Substitutions in a helical minibinder against a Dyadobacter outer membrane protein-like protein

The starting design is an 81-residue minibinder that lays its second helix across a mostly helical patch of an outer membrane protein-like protein from Dyadobacter. Nothing here has been made or tested in a lab, so all structures and binding effects are predictions.

Target (possibly a single domain): MKKLLLPLGIVSLFFVASSCTDHDSDGMLNQTDRDFMMKAADANLFEIKAGELASGKAAADSVRHYGHHMVTDHSMATVELKSLAEKKMVTLPENVSAAKQMKLDSLAMLTGMRFDSVYMAMMVISHVETIDQFNLETTLGHDPEVKSFAAGKLPVLHHHLEEAIRLKEWLW

Starting binder: PTLPENIVRFEELQARLEVLQGQIDSLARQIAAVKNSPDKSDAAQERLKDLMIDYLLTQVEFDETEVEAKRIQRAIAAALQ

The binder's Leu56 sits among target Lys103, Ser106, Leu107, Val118 and Met122, while its Met52 and Ile53 meet target Met109. Further along, binder Val67 rests on target Val128, and binder Asp63, Glu64 and Arg74 form salt bridges with target Lys103, Lys168 and Asp132, respectively. Each candidate makes one substitution in the current lead, the best binder design so far.

The first candidate changes glutamine 73 to methionine, in the second helix, where the glutamine grazes target Pro7, Leu8 and Gly9. Predicted binding holds steady, and the starting design remains the lead. The methionine finds no lasting partner, so its hydrophobic side chain probably has nothing to bury against.

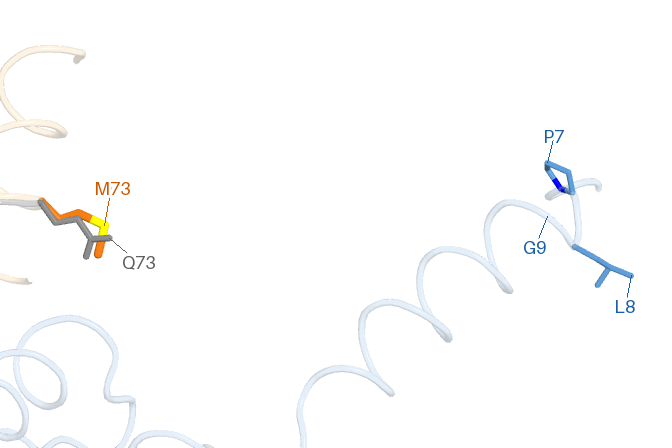
Glutamine 73 to methionine near target Pro7, Leu8 and Gly9, with the old side chain gray, the new one orange and target residues blue. These views use one predicted model apiece and draw its polar contacts as dashes; the text follows the consensus of the predictions, so the two can differ.

Next is glutamine 73 to asparagine, shortening that same lightly touching amide. In a word, the prediction is neutral. Asparagine makes no steady contact, which suggests the glutamine's touch is worth little.

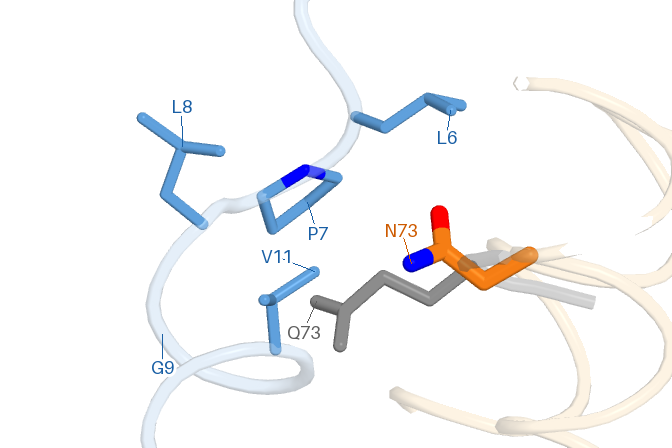
Glutamine 73 to asparagine, with target Leu6, Pro7, Leu8, Gly9 and Val11.

Glutamate 64 to methionine replaces a second-helix residue that lies against target Ile125 and pairs with Lys168. This is predicted to be detrimental to binding, and it is dropped. Methionine touches both residues, and in a shifted pose binder Ile31 reaches target Met102. The added packing apparently cannot make up for the lost charge pair.

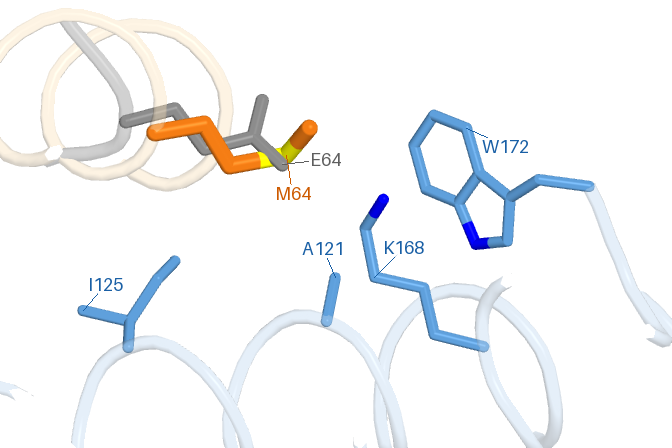
Glutamate 64 to methionine, with target Ala121, Ile125, Lys168 and Trp172.

Glutamine 73 to tryptophan puts a large ring at the position skimming target Pro7 to Gly9. The modelled complex appears about as stable as the current lead's. The ring finds no steady partner, and although binder Ile31 gains contact with target Met102, the lead is unchanged.

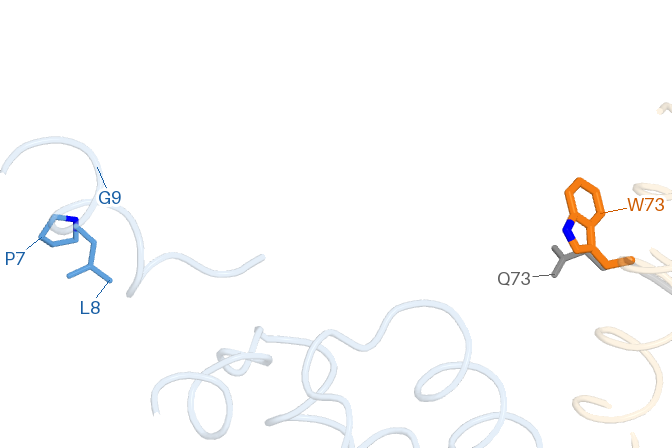
Glutamine 73 to tryptophan beside target Pro7, Leu8 and Gly9.

Valine 67 to isoleucine adds one carbon to the second-helix side chain resting on target Val128. This seems to help predicted binding, and the candidate becomes the current lead. Isoleucine keeps Val128 and also reaches Ile125, so it likely covers more of this hydrophobic surface with little change in shape.

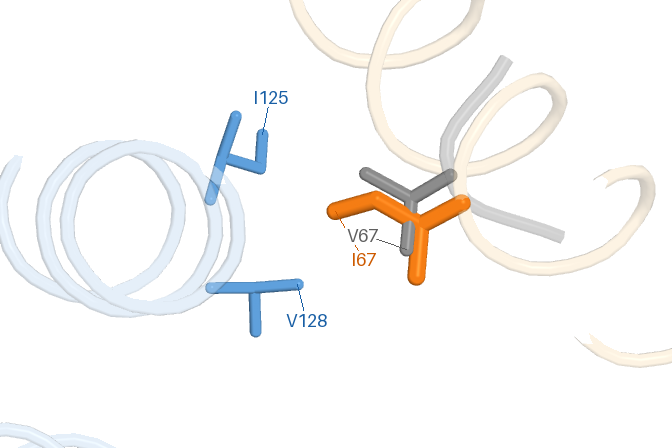
Valine 67 to isoleucine, with target Ile125 and Val128.

Phenylalanine 10 to methionine is in the first helix. The phenylalanine touches target Pro7 in the starting model but has no steady contact in the current lead. The modelled variant is seemingly no different as a binder and is set aside. Methionine makes no lasting contact either.

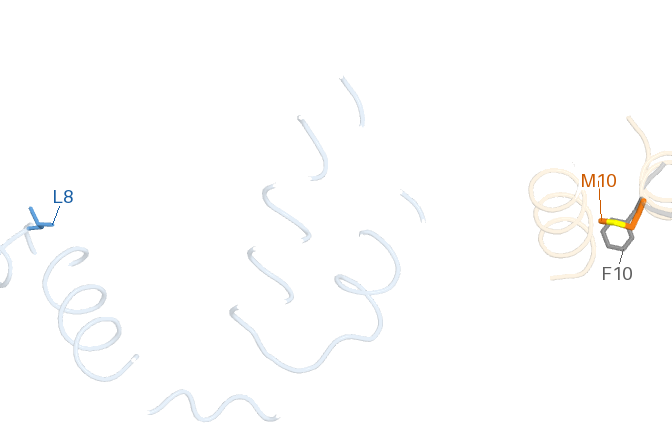
Phenylalanine 10 to methionine near target Leu8.

Glutamate 18 to aspartate shortens a first-helix acid with no regular target partner. Computed binding stays level with the current lead. The aspartate brushes target Lys3, presumably too lightly for the opposite charges to matter.

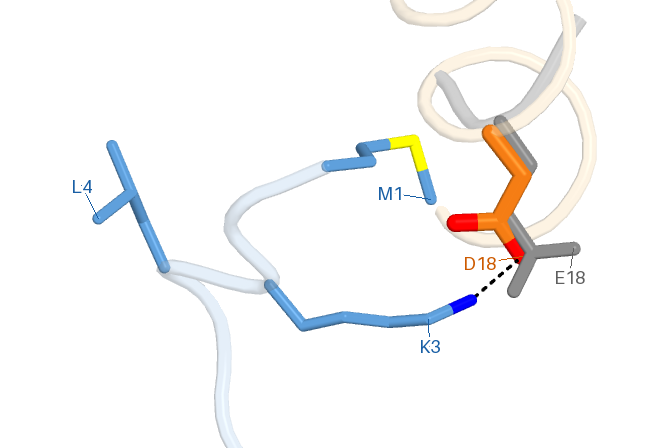
Glutamate 18 to aspartate, with target Met1, Lys3 and Leu4.

Leucine 56 to lysine changes the residue nestled among target Lys103, Ser106, Leu107, Val118 and Met122. I would sum up the prediction as far worse, and the leucine stays. The variant cannot be placed on the target with confidence, so it has no contacts to read. Burying a positive charge in a largely hydrophobic pocket, beside Lys103, is the likely problem.

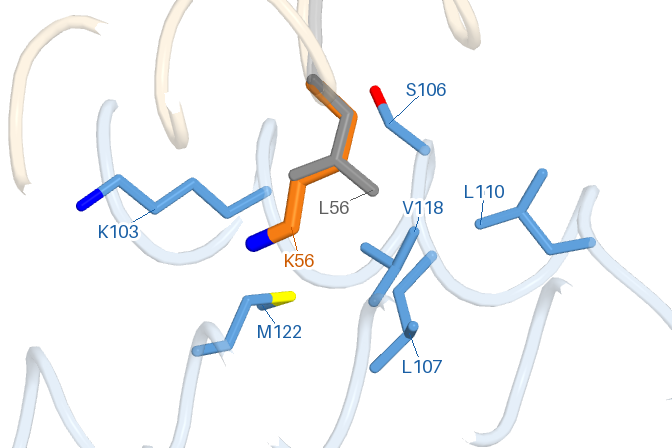
Leucine 56 to lysine, laid onto the earlier design's pose, with target Lys103, Ser106, Leu107, Leu110, Val118 and Met122.

Glutamate 64 to glycine removes a side chain that leans on target Ile125, though its Lys168 salt bridge does not show in this model of the lead. The substitution is predicted to harm binding and is not kept. Glycine only just reaches Ile125 and is a poor helix former. Taken with the methionine result, this suggests the site favors both reach and a negative charge.

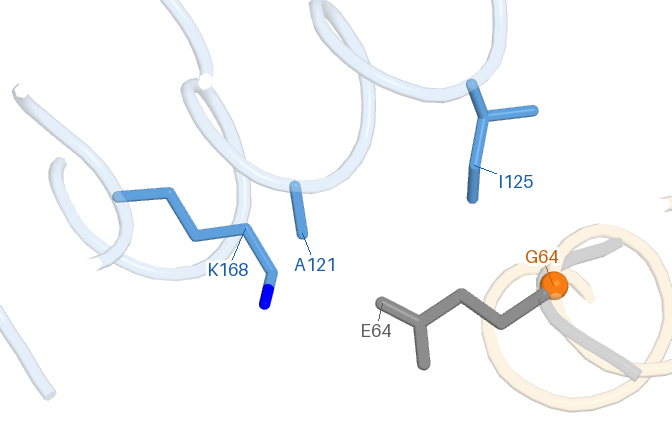
Glutamate 64 to glycine, with target Ala121, Ile125 and Lys168.

Leucine 57 to methionine alters a second-helix residue in faint contact with target Arg114 and Val118. The predicted complex looks as stable as before, so the lead stands. Methionine settles against Val118 and the pose shifts, but the closer contact brings no evident gain.

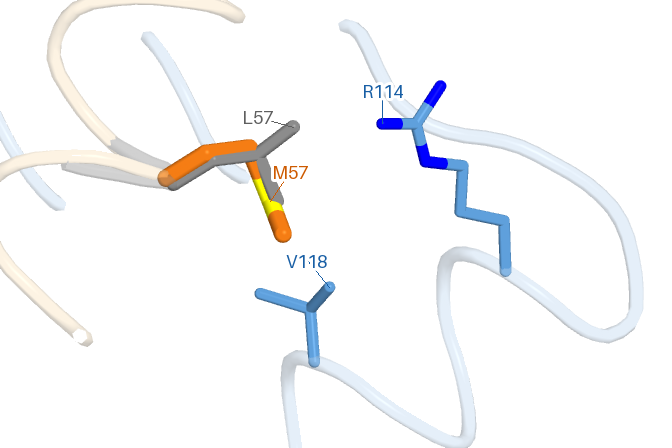
Leucine 57 to methionine, with target Arg114 and Val118.

Glutamine 73 to glutamate adds a charge where the current lead has no steady target contact. In the model it seems binding-neutral and is left behind. Glutamate finds no partner, like the other replacements at this position.

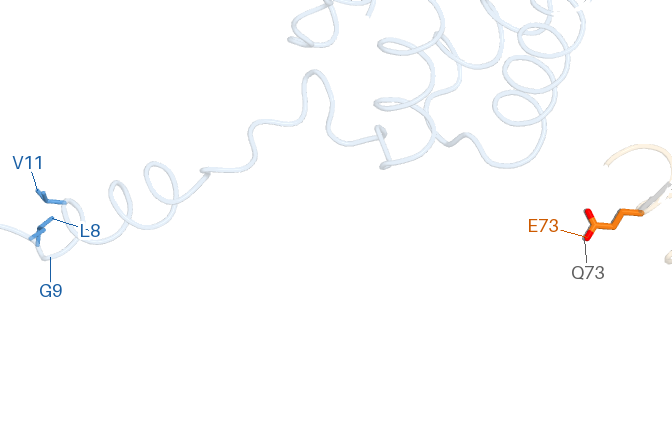
Glutamine 73 to glutamate, with target Leu8, Gly9 and Val11.

Glutamate 18 to proline again changes the first-helix acid that has no partner. The variant is predicted to bind much like the current lead and is not adopted. Proline makes no steady contact. It usually disrupts helices, so I would not read this as evidence that it is harmless to folding.

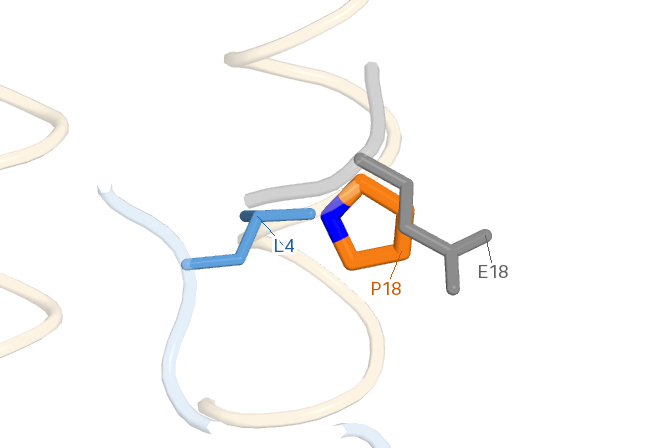
Glutamate 18 to proline near target Leu4.

Valine 60 to tryptophan enlarges a second-helix residue that lightly touches target Val118, Ala121, Met122 and Ile125. Predicted binding deteriorates sharply, and valine is retained. The ring presses on target Ala121, Ile125 and Trp172, while binder Ile53 loses target Met109. It is probably too bulky to let the helix seat properly, despite its new contacts.

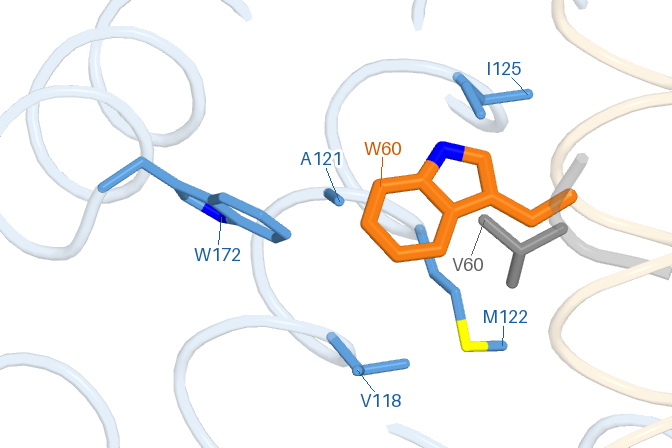
Valine 60 to tryptophan, with target Val118, Ala121, Met122, Ile125 and Trp172.

Glutamine 14 to methionine swaps a first-helix residue with no consistent target contact. The one-word forecast is neutral, leaving the lead in place. The pose shifts, but methionine also finds nothing to hold.

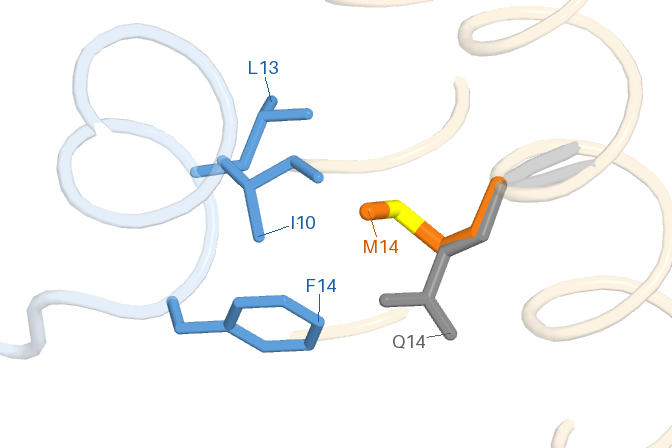
Glutamine 14 to methionine, with the old binder laid onto the new pose, near target Ile10, Leu13 and Phe14.

Aspartate 63 to glycine removes a second-helix acid that pairs with target Lys103, touches Ile125 and lies close to the like-charged Glu129. This is predicted to benefit binding, and the candidate becomes the current lead, keeping Ile67. Glycine merely grazes Ile125, but binder Val60 now rests on that residue and binder Lys70 forms a salt bridge with target Asp132, while binder Ile53 loses target Met109. Relief of the repulsion, perhaps with room for the helix to settle, seems to outweigh the lost Lys103 pairing.

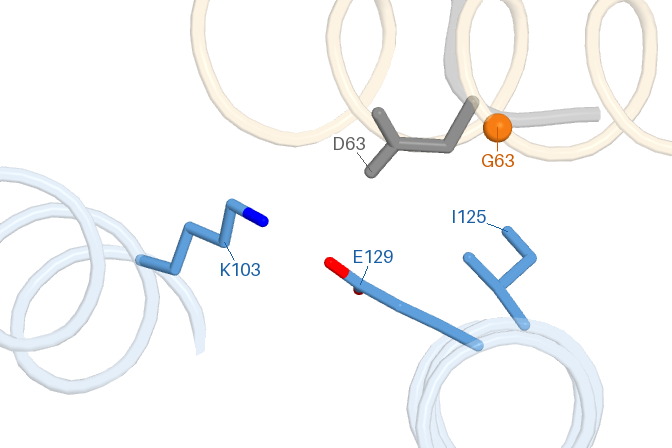
Aspartate 63 to glycine, with target Lys103, Ile125 and Glu129.

Alanine 33 to glutamate adds an acid at a first-helix site with no steady target contact. The computed complex appears no more or less stable, so alanine stays. The pose moves, yet the glutamate remains clear of the target.

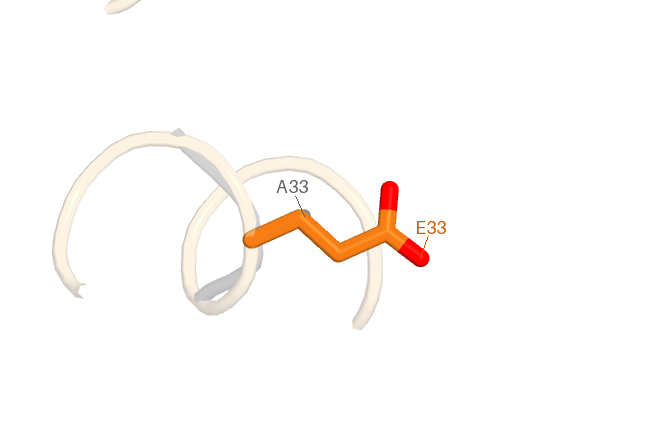
Alanine 33 to glutamate, with the old binder laid onto the new pose and no target residue close enough to draw.

Leucine 56 to valine shrinks the side chain held among target Lys103, Ser106, Leu107, Val118 and Met122. It seems neutral for predicted binding, and leucine is kept. Valine retains only Ser106 and Val118, while binder Tyr55 picks up target Lys103, which may compensate. The contrast with lysine suggests that hydrophobic character matters more here than filling the pocket.

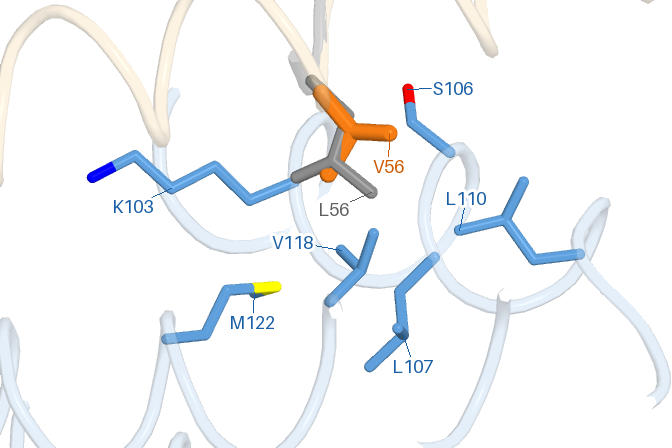
Leucine 56 to valine, with target Lys103, Ser106, Leu107, Leu110, Val118 and Met122.

The best design overall carries valine 67 to isoleucine and aspartate 63 to glycine. It is predicted to bind better than the start, with a confidently modelled interface.

Final binder: PTLPENIVRFEELQARLEVLQGQIDSLARQIAAVKNSPDKSDAAQERLKDLMIDYLLTQVEFGETEIEAKRIQRAIAAALQ

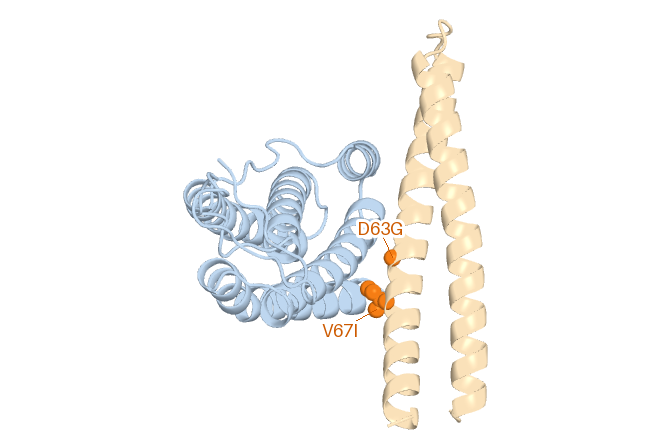
The whole final complex, with the target pale blue, the binder pale orange and the changed positions as orange spheres.

For this target, the predictions favor a helix presenting modestly sized hydrophobic side chains: leucine or valine at binder position 56 near target Val118, valine at 60 against Ile125, and isoleucine at 67 across Ile125 and Val128. Glutamate is preferred at 64, by target Lys168, and glycine beats aspartate at 63, near target Glu129. Binder Ile31, Lys49, Met52, Ile53, Tyr55 and Gln59 cover the target stretch from Met102 to Leu110, and binder Lys70 pairs with target Asp132, though none of these is varied.

The models argue against lysine at binder position 56, a bulky ring at 60, an acid at 63 and loss of the glutamate at 64. The substitutions tried at 10, 14, 18, 33, 57 and 73 make little predicted difference, so the central face of the second helix is where side-chain choice appears to count most.